The target is mitochondrial acyl carrier protein 1 from Arabidopsis thaliana.

Target sequence: SSHDDHLSREAVVDRVLDVVKSFPKVDPSKVTPEVHFQNDLGLDSLDTVEIVMAIEEEFKLEIPDKEADKIDSCSLAIEYVYNHPMSS

Starting nanobody, numbered sequentially along the chain: QVQLVESGGGLVQAGGSLRLSCAASGFTSSITFMNWFRRAPGKEREFVAAIFIKSDILFYTDSVQGRFTISRDHAKNTVSLQMNSLRPEDTAVYYCAATVTDGDSRNEYWGQGTRVTVSA

All structures and binding changes described here are computed predictions, not experimental observations.

Problem. In the binder's CDR1, N35 rests against target P85. Would N35L be expected to hurt the binder's grip?

Solution. Yes, predicted binding weakens sharply, and no reliable pose emerges. Leucine may fit poorly where the smaller, polar asparagine sits. The starting design remains the current lead.

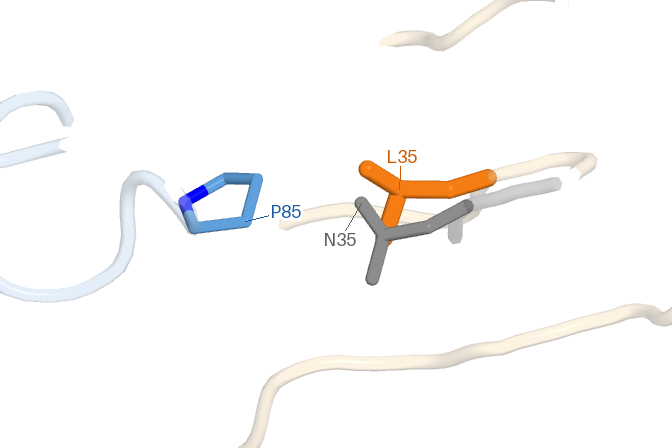
N35L beside target P85, with the old side chain gray, the new one orange and target residues blue. These views use one predicted model apiece and draw its polar contacts as dashes; the text counts only contacts that most of the models share.

Problem. Binder T32 hydrogen-bonds to target N83, while binder L58 grazes target P64 and E67. How should T32V with L58T rank against the current lead?

Solution. Above it in predicted binding, so both mutations carry forward. V32 loses the hydrogen bond but keeps its packing, and T58 gains a backbone hydrogen bond with target E67. A close approach between negatively charged binder D62 and target E62 also disappears. Either mutation could be responsible.

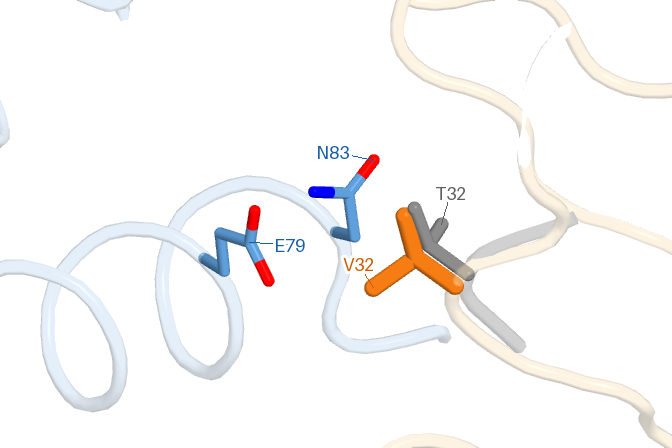
T32V beside target E79 and N83.

Problem. In CDR2, F52 lies against the target's helical L76, E79 and Y80, and binder S55 brushes target K70 and L76. Is F52W with S55Y likely to gain or lose affinity?

Solution. Likely to lose a great deal. The binder finds no convincing placement, perhaps because two enlarged side chains crowd the helix.

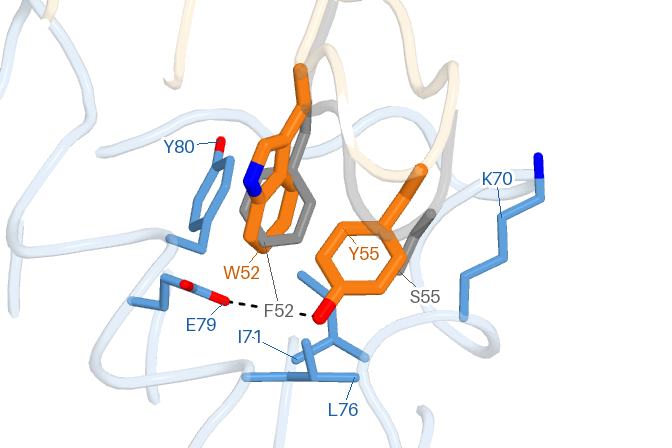
F52W and S55Y among target K70, I71, L76, E79 and Y80.

Problem. Near binder F52 and its helix contacts, binder I57 nestles against target E67, K70, I71 and Y80. Does F52N with I57W impair predicted binding?

Solution. Yes, severely, and the pose becomes uncertain. Asparagine gives up a broad nonpolar face, while tryptophan may overfill the isoleucine's space.

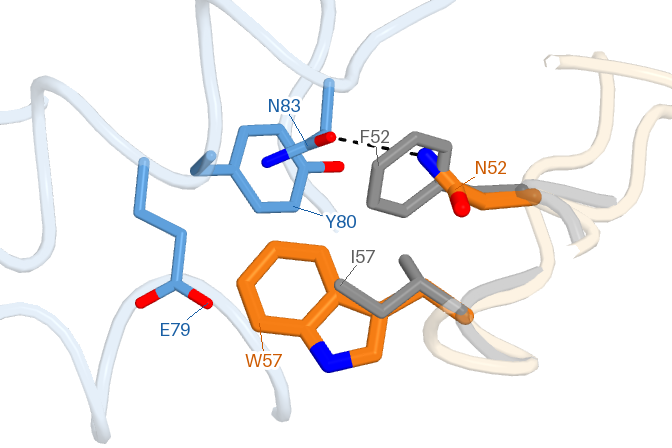
F52N and I57W with target E79, Y80 and N83, the old binder overlaid on the new pose.

Problem. Binder V32 touches target N83, and binder S55 skims target K70 and L76. True or false: V32A with S55A would favor binding over the current lead.

Solution. True, as modelled, and both mutations are kept. A32 contacts target E79 and N83, and A55 settles against target K70, although binder T58 loses its hydrogen bond. Small nonpolar side chains may allow a closer fit, but this step cannot divide the credit.

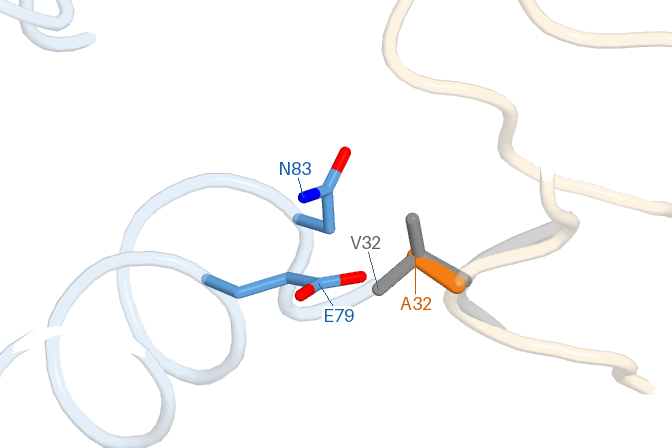
V32A beside target E79 and N83.

Problem. Binder A32 now meets target E79 and N83, and binder A55 meets target K70. Does A32T with A55G tend to improve or spoil binding?

Solution. It is predicted to spoil it badly. Yet hydrogen bonds appear: T32 to target N83, G55 through the backbone to target K70, and binder R106 to target H6 and the N83 backbone. Binder F59, however, loses contact with target Y80. Lost packing and glycine's flexibility may outweigh the new bonds.

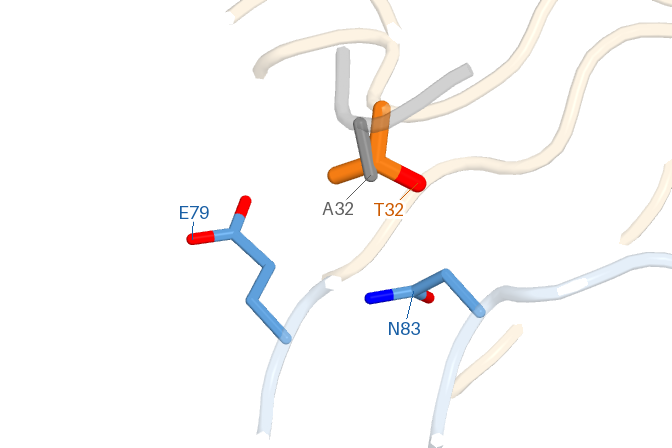
A32T beside target E79 and N83.

Problem. Binder I57 contacts target E67, K70, I71 and Y80, while R106 in CDR3 leans on target Y82 and hydrogen-bonds to its backbone. Would I57H with R106V hurt the grip?

Solution. Yes, computed binding falls steeply, with no dependable pose. Histidine is more polar than isoleucine, and valine cannot reproduce arginine's reach or side-chain hydrogen bonds; either could matter.

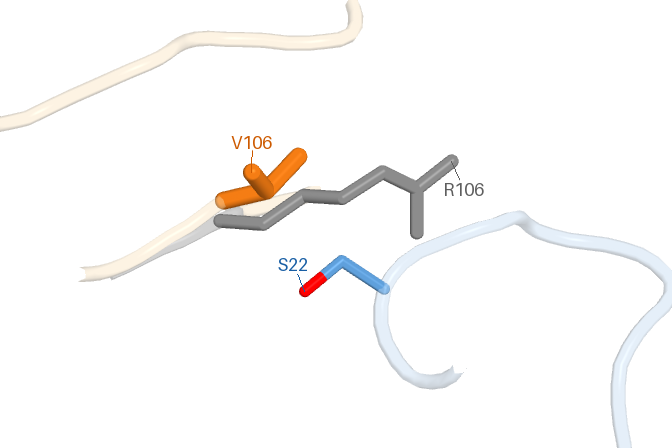
R106V with target S22, the old binder overlaid on the new pose.

Problem. Binder K54 touches target L76 and forms a salt bridge with target E79, close to where binder I57 meets target I71 and Y80. How should K54Y with I57W rank against the current lead?

Solution. Far below it in predicted binding. No trustworthy contacts emerge, but removing the positive charge and introducing two bulky rings are both plausible causes.

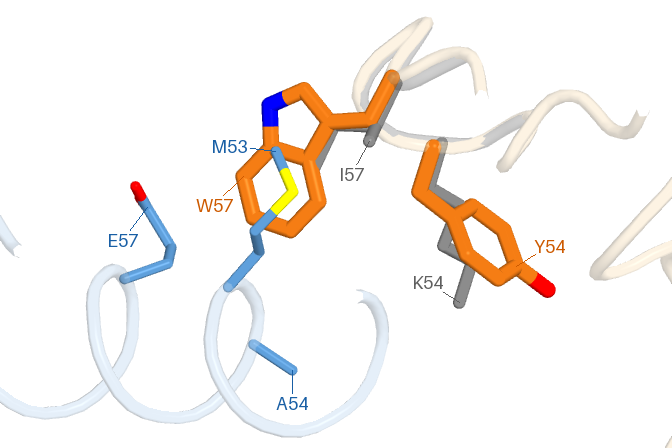
K54Y and I57W with target M53, A54 and E57, the old binder overlaid on the new pose.

Problem. Binder K54 and I57 each touch an acidic target residue, E79 and E67 respectively. Is K54R with I57K likely to gain or lose affinity?

Solution. Likely to lose heavily, with the pose unresolved. Arginine preserves the charge at 54, so suspicion falls on placing lysine against target I71 and Y80, though neither mutation is tested alone.

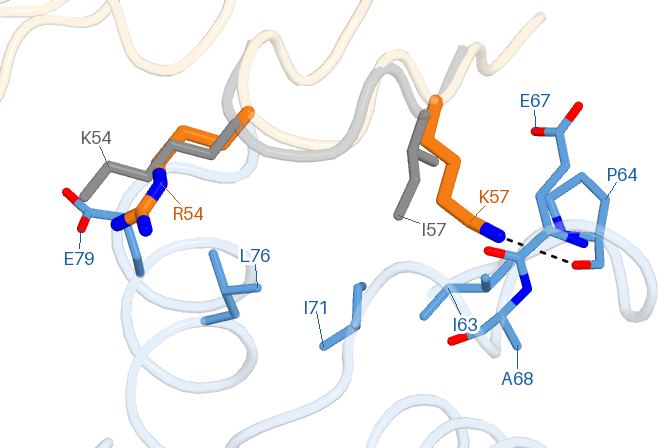
K54R and I57K among target I63, P64, E67, A68, I71, L76 and E79.

Problem. Binder F52 covers target L76, E79 and Y80, and binder A55 abuts target K70. Does F52I with A55W impair binding?

Solution. Yes, predicted binding is greatly impaired, and no clear arrangement results. Isoleucine may be a poor substitute for the flat ring, and tryptophan may be too large for position 55.

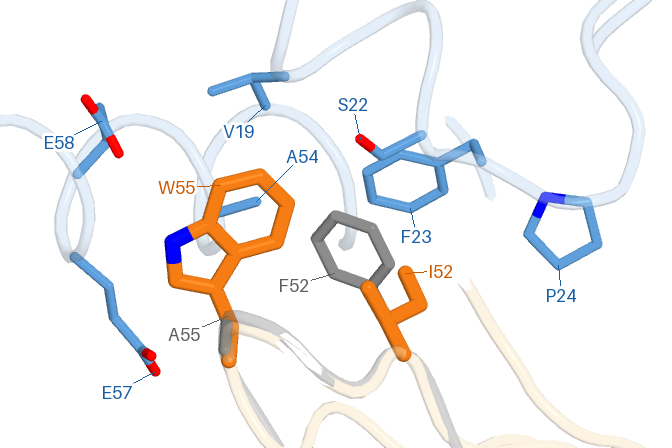
F52I and A55W with target residues including F23, P24 and E57, the old binder overlaid on the new pose.

Problem. In CDR3, E108 makes no lasting contact with the target. True or false: E108L would favor binding.

Solution. False; it is predicted to disfavor binding. L108 makes no lasting contact either. Binder T58 and D104 gain hydrogen bonds, but binder K54 loses its salt bridge to target E79, and binder F47 leaves target P85. The effect is presumably indirect.

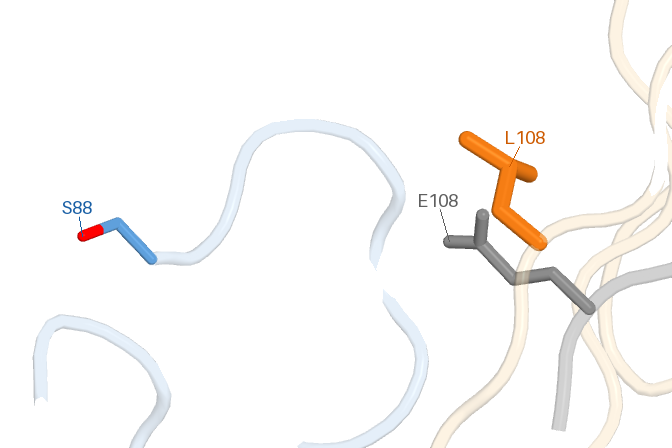
E108L with target S88.

Problem. With binder E108 still lacking a steady target partner, does the smaller, polar replacement E108T tend to improve or spoil binding?

Solution. It tends to spoil modelled binding. T108 finds no partner, and binder F37 gains contact with target P85, which does not explain the loss. Both replacements remove a negative charge, which may matter here.

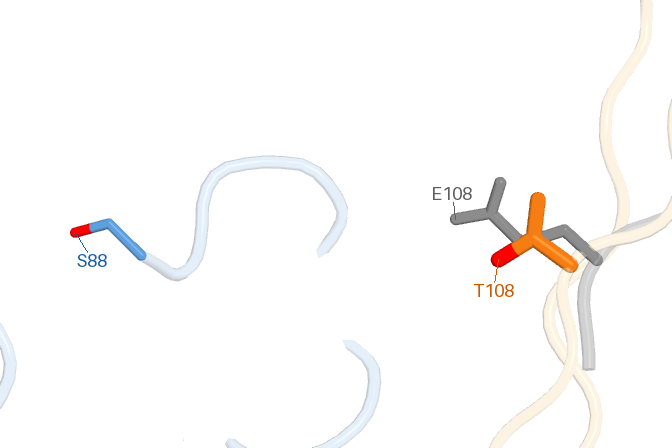
E108T with target S88.

Problem. Binder I57 sits against target E67, K70, I71 and Y80, and binder R106 holds the backbone of target Y82. Would I57W with R106F hurt the grip?

Solution. Yes, expected binding is far weaker, without a credible pose. Phenylalanine's ring cannot supply arginine's hydrogen bond, and tryptophan at 57 again accompanies a large loss, consistent with crowding.

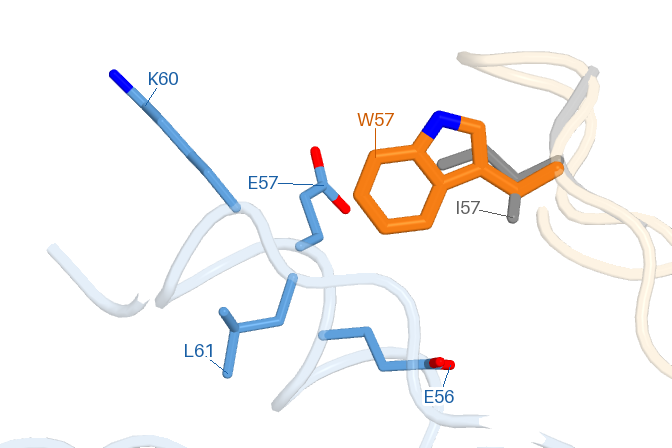
I57W with target E56, E57, K60 and L61, the old binder overlaid on the new pose.

Problem. Binder A32 contacts target E79 and N83, while binder S105 only grazes target Y82. How should A32T with S105T rank against the current lead?

Solution. Below it in predicted binding. T32 hydrogen-bonds to target N83 but loses target E79, and T105 has no stable contact. Added packing by binder F37, I57 and R106 does not compensate. Threonine may suit position 32 less than alanine, though it never changes alone.

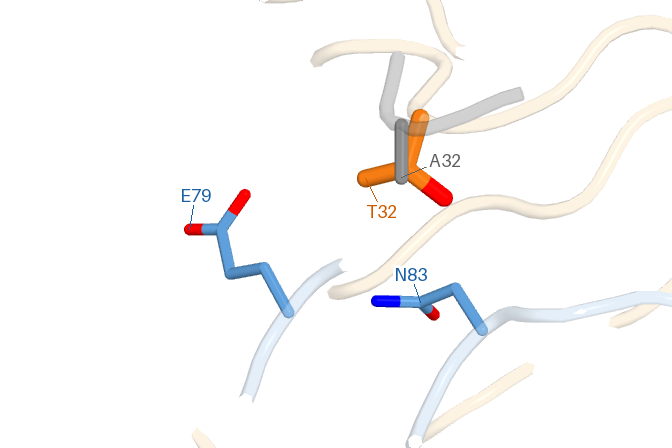
A32T beside target E79 and N83.

Problem. In CDR3, T101 hydrogen-bonds to target N83. Is T101S likely to gain or lose affinity?

Solution. Likely to gain slightly, and it joins the current lead. S101 keeps the bond and adds packing against target Y82, while binder K54 stops packing against target E79. Dropping a methyl group may let the loop sit closer.

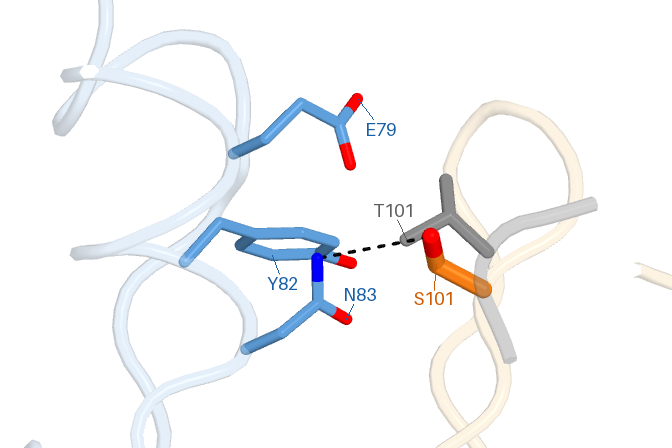
T101S among target E79, Y82 and N83.

Problem. Binder S105 brushes target Y82, and binder E108 has no regular target contact. Does S105E with E108D impair binding?

Solution. No; predicted binding is about the same, and the current lead stays. E105 still only brushes target Y82, D108 remains unengaged, and binder K54 regains packing against target E79. Position 105 seems peripheral, and aspartate's retained charge may explain the tolerance at 108.

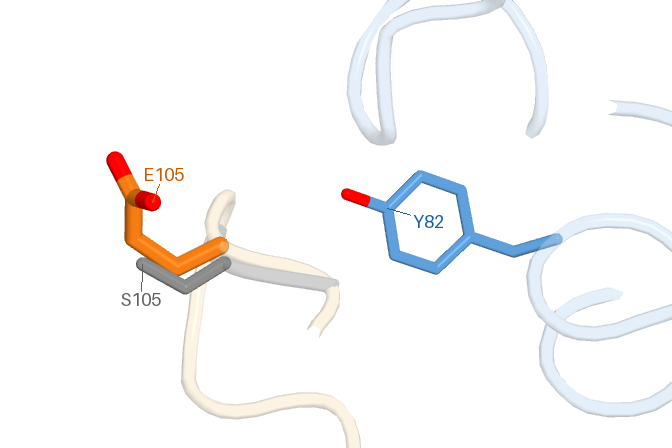
S105E beside target Y82.

The best design overall carries T32A, S55A, L58T and T101S. Its predicted binding is far better than the starting design's, with moderate confidence in the modelled interface.

Final sequence: QVQLVESGGGLVQAGGSLRLSCAASGFTSSIAFMNWFRRAPGKEREFVAAIFIKADITFYTDSVQGRFTISRDHAKNTVSLQMNSLRPEDTAVYYCAATVSDGDSRNEYWGQGTRVTVSA

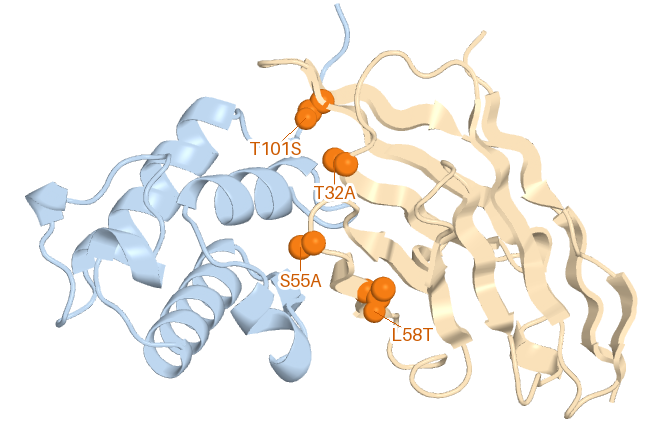
The final complex, with the target pale blue, the binder pale orange and side chains that differ from the start as orange spheres.

What does this target want from a binder? The predictions favor a hydrophobic core: binder F52 and I57 against target I71, L76 and Y80, with binder F33, F47 and F59 around target P85. Binder N35 is better kept than turned into leucine. In CDR3, the favored design uses S101, D104 and R106 to hydrogen-bond with the target stretch from Y82 to H84.

The predictions also favor alanine at binder positions 32 and 55, threonine at 58 and an acidic residue at 108. They argue against bulky rings or glycine at 55, and against replacing binder F52, K54, I57 or R106, although those warnings all come from paired mutations. Small changes that preserve the packing fare best, and extra hydrogen bonds alone do not ensure better predicted binding.